Client: The target is a phage envelope protein from Bacteroidota. The site mixes aromatic and aliphatic side chains with charged groups and exposed backbone, so a binder has to cover greasy surface while compensating polar groups for the water they lose.

The target sequence is: MFTIAEIKAAHSNVKSGADFPAYITTIHGMGVIRYDVYVSDGHTDYYGERDFKISSDGKYDQLTISDVSNPGQFKVDLKAHQQGKTDYLTFCKDAAKSGVYKWQVVMKTLTCIYFDGAGQALLAEIIPQ

Our starting minibinder, 63 residues long, is: MSEELKKLLEKLKKLFRKWYDKYGERALVLIQLKQEPMADIPEPEKVIIKAQREIYEEWKARQ

Here is the predicted structure of the unmutated complex.
Amino acid sequence: MFTIAEIKAAHSNVKSGADFPAYITTIHGMGVIRYDVYVSDGHTDYYGERDFKISSDGKYDQLTISDVSNPGQFKVDLKAHQQGKTDYLTFCKDAAKSGVYKWQVVMKTLTCIYFDGAGQALLAEIIPQ
Amino acid sequence: MSEELKKLLEKLKKLFRKWYDKYGERALVLIQLKQEPMADIPEPEKVIIKAQREIYEEWKARQ
Repeated sequence: MFTIAEIKAAHSNVKSGADFPAYITTIHGMGVIRYDVYVSDGHTDYYGERDFKISSDGKYDQLTISDVSNPGQFKVDLKAHQQGKTDYLTFCKDAAKSGVYKWQVVMKTLTCIYFDGAGQALLAEIIPQ
Repeated sequence: MSEELKKLLEKLKKLFRKWYDKYGERALVLIQLKQEPMADIPEPEKVIIKAQREIYEEWKARQ
């Protein structure tokens, strides 16, 4: 079983400029099979085998998630963020406005999947390795 | 900005250039996910966003 302290230690290497794929490999080796990032406050749930789960603290004041999904606007805002046009909190506010409830990173498939509050997948991206 | 942040900026720019060289436009996914908060906000976000914007524009100009 992994702990939040071990996740924080792995994350600290990323903070010092380490390669993000190395971080993913590290936490997968510790037993993390997926993690979900919640748009409402930025907290992350980390899942292991047999329903093992731990959670991080929230990162920002709670955002209201729109009940109406707008995948088209979300795709525009995601691209802008990827290009460095918005910071992380601004991206999260944009995502909330377009109905994104959470996104999920799955270790085995190296996919990042964005979901609305009804559980519909709005967008999926492949994480390069 | 502090010397520490300047060193981080240059390290991030080298990393992002490497990712663009290897992955092309798909590097955008890795760069975006590197900002992702895990348990805390790990680093000065201005520096990451600056590196992200500058290296994207540098790469785009070469396309």

How do they meet?

Consultant: Through all three binder helices. Helix 1 sets W19 against target D19 and F20. Helix 2 rests V29, L30 and L33 on a surface that includes target F20, P21, I127 and P128. Helix 3 runs along the target from H81 to Y88. However plausible, all the structures and outcomes here are computed, not measured.

Client: Does Y56L bring about stronger binding than the starting design has?

Consultant: No, predicted binding weakens greatly. Binder Y56, in helix 3, lies against target Q83 and hydrogen-bonds to it. Leucine is shorter and cannot make that bond, which may matter in this sequence, but the variant cannot be placed reliably on the target, so the cause is uncertain. The starting design stays.

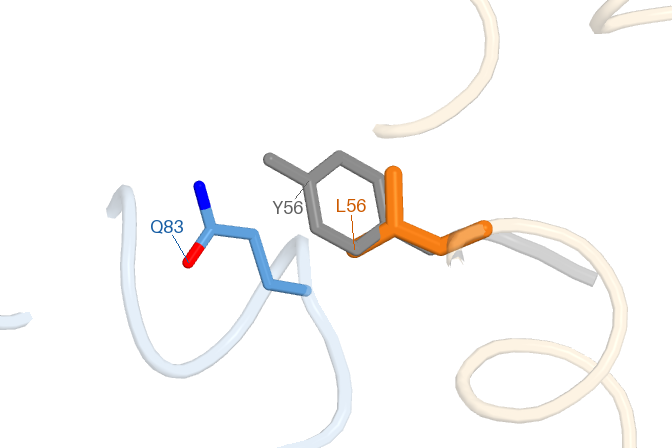
Y56L laid onto the earlier pose near target Q83, with the old side chain gray, the new one orange and target residues blue. Here and below, any dashes link polar atoms that lie close in one sampled model; a bond that most other predictions lack is treated as absent in the text.

Client: Where does the P37L variant land relative to the starting design?

Consultant: Far above it in the predictions. Binder P37, in helix 2, only grazes target H11, whereas leucine nestles against H11, V14, F20 and Y23. Covering this largely hydrophobic patch probably drives the gain, and removing proline may also help the helix. Elsewhere, binder Q35 gains a hydrogen bond to target H81, while binder E36 and Q52 lose contacts with target Y35 and Q82, respectively. P37L is carried forward.

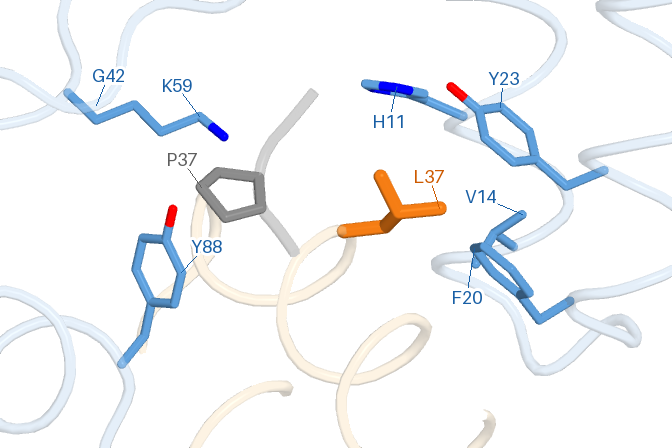
P37L with target H11, V14, F20 and Y23.

Client: What's L37E likely to do to binding?

Consultant: It is predicted to diminish it sharply. Glutamate reaches the same target residues and adds a hydrogen bond to H11, but that probably cannot repay the cost of stripping water from a carboxylate beside V14 and F20. The binder keeps L37.

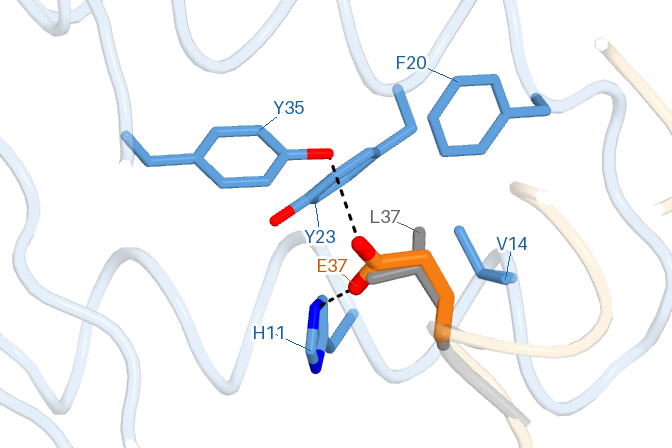
L37E with target H11, V14, F20 and Y23.

Client: Can you tell me how binding shifts, if at all, with E36Q?

Consultant: Modelled binding hardly shifts. In helix 2, either side chain lies against target Y88 and W103, although glutamine loses the hydrogen bond to W103. That bond and the negative charge both appear dispensable. E36 stays.

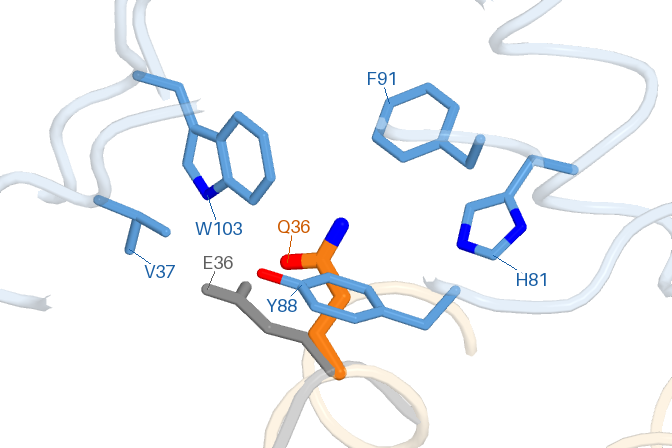
E36Q with target V37, H81, Y88, F91 and W103.

Client: Should we consider W19R+Q32T+E45R a downgrade or an upgrade from the best design so far?

Consultant: A large predicted downgrade. Beforehand, binder W19 contacts target D19 and F20, binder Q32 touches target L78 and Q82, and binder E45 hydrogen-bonds to the backbone of target Y88. The mutations remove an aromatic ring system from helix 1, shorten a side chain in helix 2 and reverse a charge in helix 3. No trustworthy arrangement emerges, and the blame cannot be divided. None is kept.

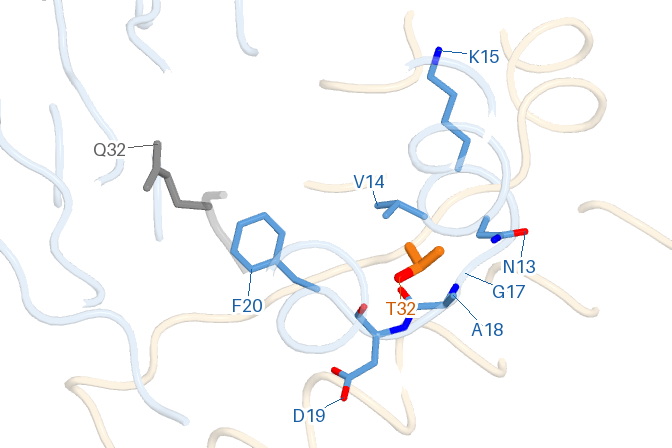
Q32T laid onto the earlier pose, with target residues including V14, K15, D19 and F20.

Client: Does W19K+R26Y+Y56Q give stronger binding than the best design so far?

Consultant: No, computed binding is much weaker. The mutations replace binder W19 against target D19 and F20, binder R26 in helix 2 against target P128, and binder Y56 against target Q83. Losing tryptophan's broad face is a suspect shared with the previous design, but it is not isolated, and the new complex is too uncertain to interpret. All three are dropped.

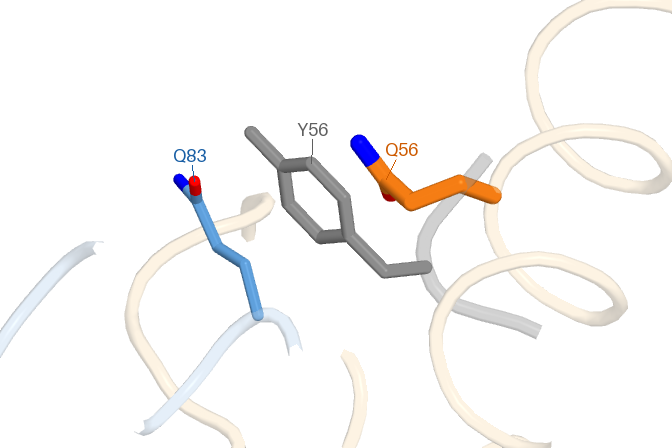
Y56Q laid onto the earlier pose beside target Q83.

Client: Where does P44R land relative to the best design so far?

Consultant: Above it, by prediction. Binder P44, in helix 3, has no steady partner, while arginine reaches target K15. That brings two positive charges together, so the contacts do not readily explain the gain. Contact between the long side chains may help, as may replacing proline. P44R joins P37L.

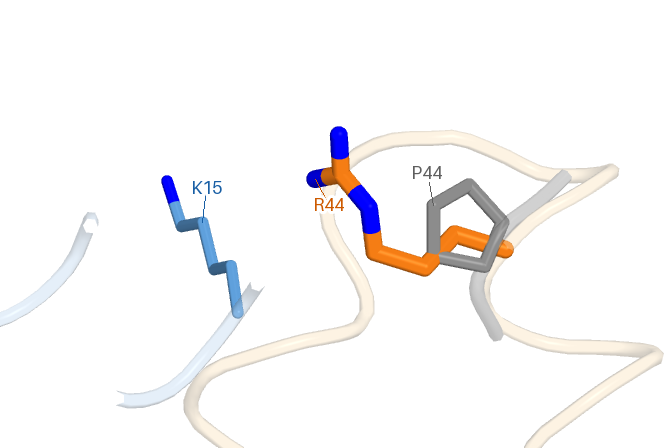
P44R beside target K15.

Client: What's L28F likely to do to binding?

Consultant: It is expected to diminish it. In helix 2, leucine and phenylalanine both touch target K79, Q82 and Q83, and the variant adds a contact between binder L8 and target S16. The contacts leave the loss unexplained, though a bulky ring may suit those polar neighbors poorly. The mutation is not kept.

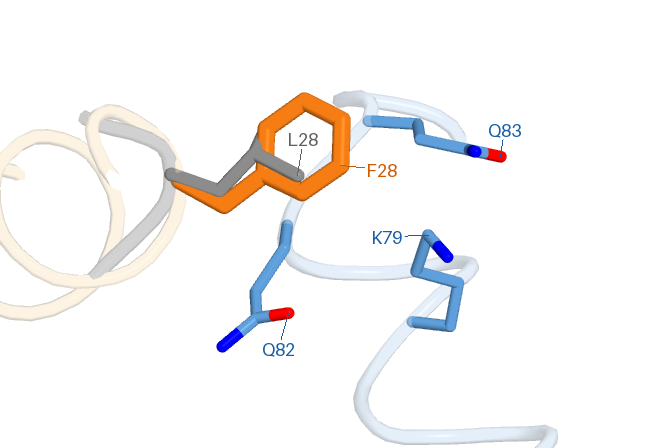
L28F with target K79, Q82 and Q83.

Client: How does binding shift, if at all, with R44Q?

Consultant: It doesn't shift appreciably in the model. Glutamine only brushes target K15, giving up arginine's closer contact along with its charge repulsion. This suggests that the earlier gain owes more to losing proline than to arginine itself. The binder keeps R44.

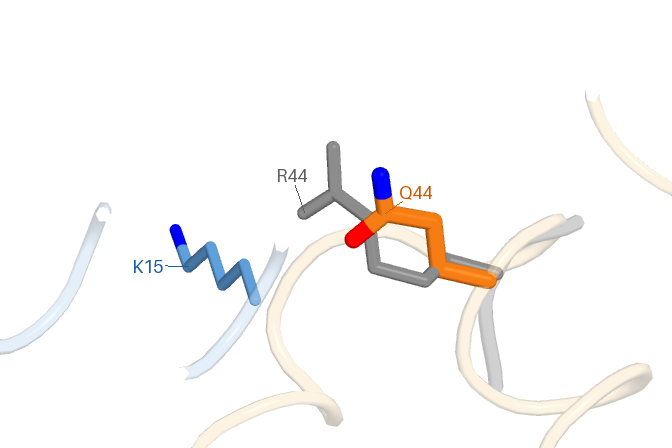
R44Q beside target K15.

Client: We would like to know whether R53K counts as an upgrade or a downgrade.

Consultant: Neither; it is predicted to be a lateral move. Binder R53, in helix 3, rests on target G84 and hydrogen-bonds to its backbone. Lysine keeps the contact and the charge without the bond, which therefore seems to contribute little. R53 stays.

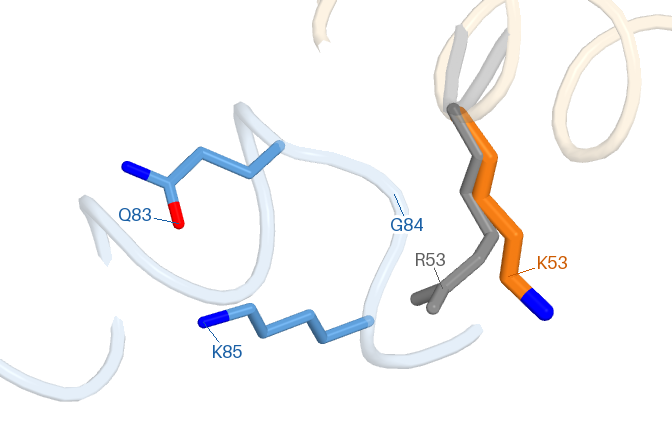
R53K with target Q83, G84 and K85.

Client: Does V29I bring about stronger binding?

Consultant: No, predicted binding about matches the best design so far. Binder V29, in helix 2, touches target E125, I127 and P128. Isoleucine keeps the first two but loses P128, so its extra carbon apparently buys nothing. V29 stays.

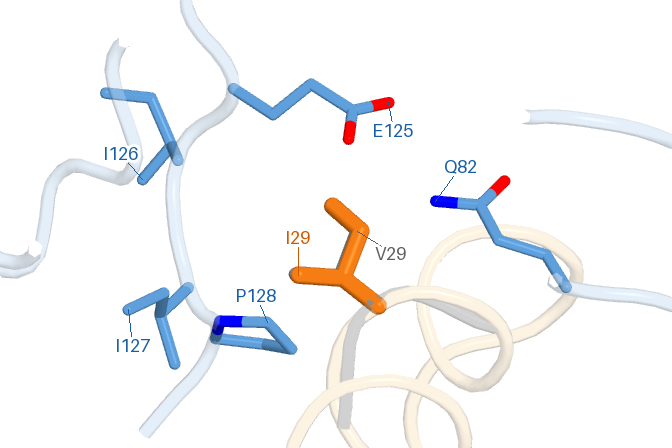
V29I with target E125, I127 and P128.

Client: Where does L28Q+K50Q+Y56L land relative to the best design so far?

Consultant: Above it in predicted binding. Binder Q28 keeps only target Q82 among leucine's partners, position 50 in helix 3 has no lasting contact before or after, and binder L56 touches target Q83 without tyrosine's hydrogen bond. Binder E45 also gains contact with target D87, and binder Q52 trades target G84 for Q83.

Glutamine may suit the polar surroundings of position 28, but no single mutation can take the credit. Y56L alone fares very badly in the starting design, so its effect seems to depend on the surrounding sequence. All three are carried forward.

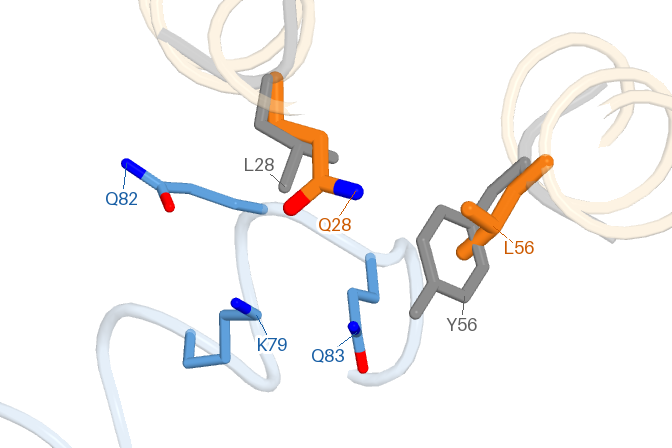
L28Q and Y56L with target K79, Q82 and Q83.

Client: What's W19D+R26M+R53E likely to do to binding?

Consultant: Diminish it severely, according to the prediction. Beforehand, binder W19 covers target D19, F20 and P21, binder R26 skims target P128, and binder R53 bonds to the backbone of target G84. An aspartate facing target D19 could be repelled, but there is no dependable structure to show this, and any of the three could be responsible. None is kept.

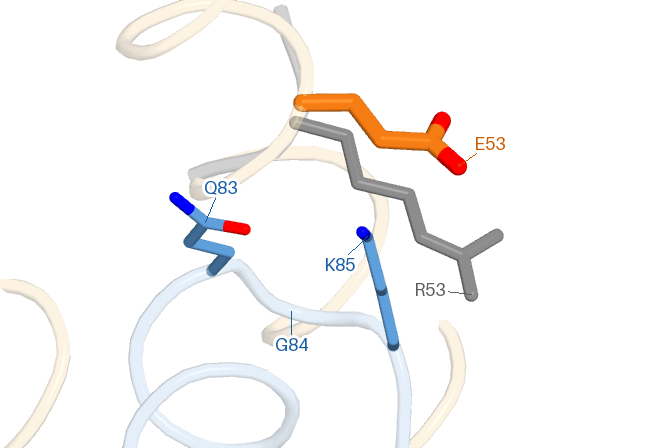
R53E laid onto the earlier pose near target Q83, G84 and K85.

Client: Can you tell me how binding shifts, if at all, with L30M?

Consultant: Computed binding stays about level. Methionine in helix 2 covers target P21 and P128 as leucine does, so either nonpolar chain seems adequate. Binder W19 loses its hydrogen bond to target D19, and binder V29 its contact with target P128, at no evident net cost. L30 stays.

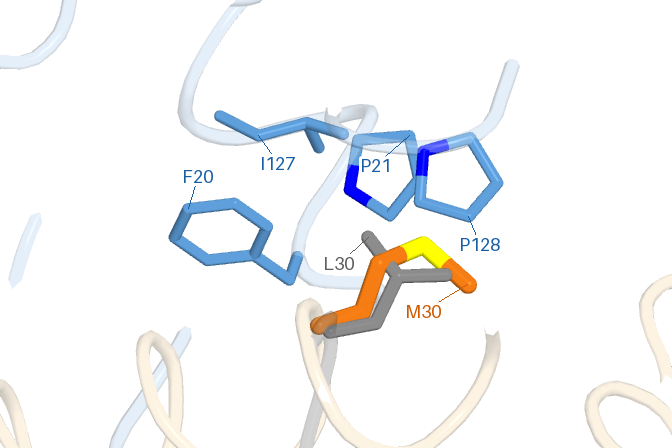
L30M with target F20, P21, I127 and P128.

Client: Should Q32N+K34A+E36H be considered a downgrade or an upgrade?

Consultant: Essentially a lateral move in the predictions. All three sit in helix 2. Binder N32 hydrogen-bonds to target H81 in place of Q82 and Y114. Binder A34 touches target A18 but gives up lysine's bonds to the backbone of V14 and A18. Binder H36 stays against target Y88 and W103 and bonds to H81. Contacts with target D19 are also lost, while binder M38 reaches target A18. Gains and losses may cancel, and the set is not kept.

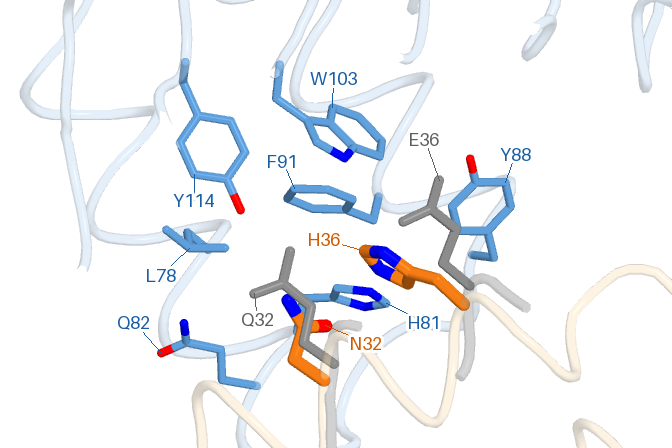
Q32N and E36H with target H81, Q82, Y88, W103 and Y114.

Client: Does R26M alone give stronger binding than the best design so far?

Consultant: No, predicted binding falls steeply. Binder R26 makes only glancing contact with target P128, and the variant has no reliable placement, so contacts do not explain this. Arginine might support the binder's own fold or charge balance. This mutation could be enough to account for the W19D+R26M+R53E result, which weakens the case against W19D. R26 stays.

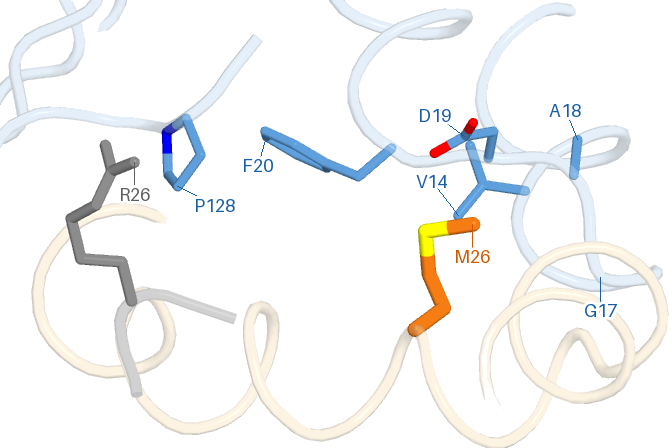
R26M laid onto the earlier pose, with target residues including D19, F20 and P128.

Client: Where does L37F land relative to the best design so far?

Consultant: On par, as modelled. Phenylalanine meets target H11, V14, F20 and Y23, just as leucine does. Taken with the proline and glutamate results, this suggests that the patch wants a nonpolar side chain with enough reach, whether aromatic or aliphatic. L37 stays.

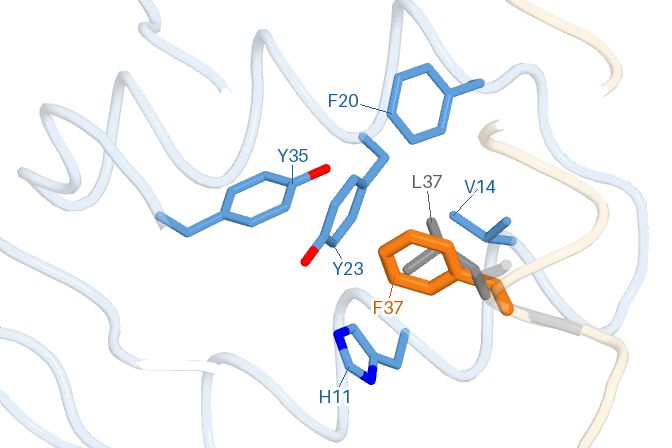
L37F with target H11, V14, F20 and Y23.

Client: What's I49Y likely to do to binding?

Consultant: It is predicted to diminish it greatly. Binder I49, in helix 3, fits against target G84 and D87. Tyrosine trades G84 for H81 and hydrogen-bonds to the backbone of target Y88, but binder Q32 loses its bond to target Q82 and binder E45 its contact with target D87. The larger ring may disturb the fit along this loop. I49 stays.

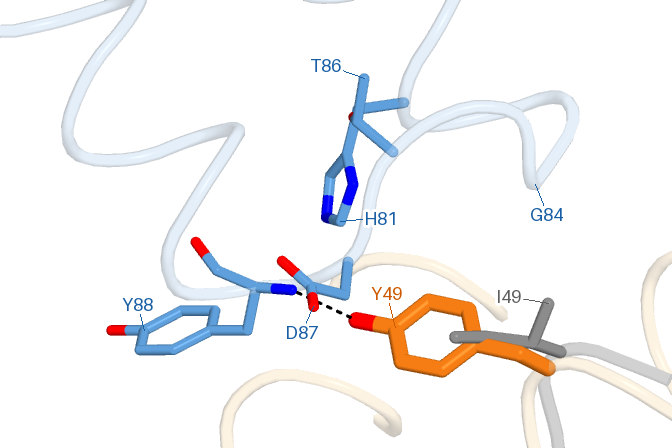
I49Y with target H81, G84, D87 and Y88.

Client: Which design is best overall?

Consultant: The one carrying L28Q+P37L+P44R+K50Q+Y56L. It is predicted to bind far better than the start, and its interface is modelled with confidence.

Its sequence is: MSEELKKLLEKLKKLFRKWYDKYGERAQVLIQLKQELMADIPEREKVIIQAQREILEEWKARQ

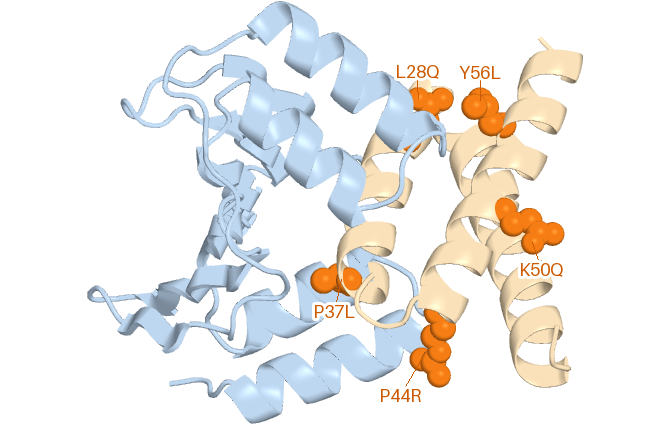
The whole final complex, with the target pale blue, the binder pale orange and the side chains that differ from the start as orange spheres.

Client: What does this target want from a binder?

Consultant: The predictions most clearly favor leucine or phenylalanine at binder position 37, against target H11, V14, F20 and Y23. Binder W19, V29, L30 and L33 extend the nonpolar contact across target F20, P21, I127 and P128. Isoleucine serves at 29 and methionine at 30, while the separate contributions of W19 and L33 are untested. Around them, binder E25 and D40 form modelled salt bridges with target K79 and K15, respectively.

The predictions also favor arginine at binder position 26, arginine or glutamine over proline at 44, and isoleucine over tyrosine at 49. Position 36 accepts several polar side chains against target Y88 and W103, and 53 accepts arginine or lysine against target G84. Binder Q28 and L56 are supported only together with Q50. The changes to avoid are proline or a negative charge at 37, methionine at 26, large rings at 28 or 49, and Y56L alone in the starting sequence. Here an added hydrogen bond is no guarantee of better predicted binding, and matching side-chain size and polarity to each patch appears to count for more.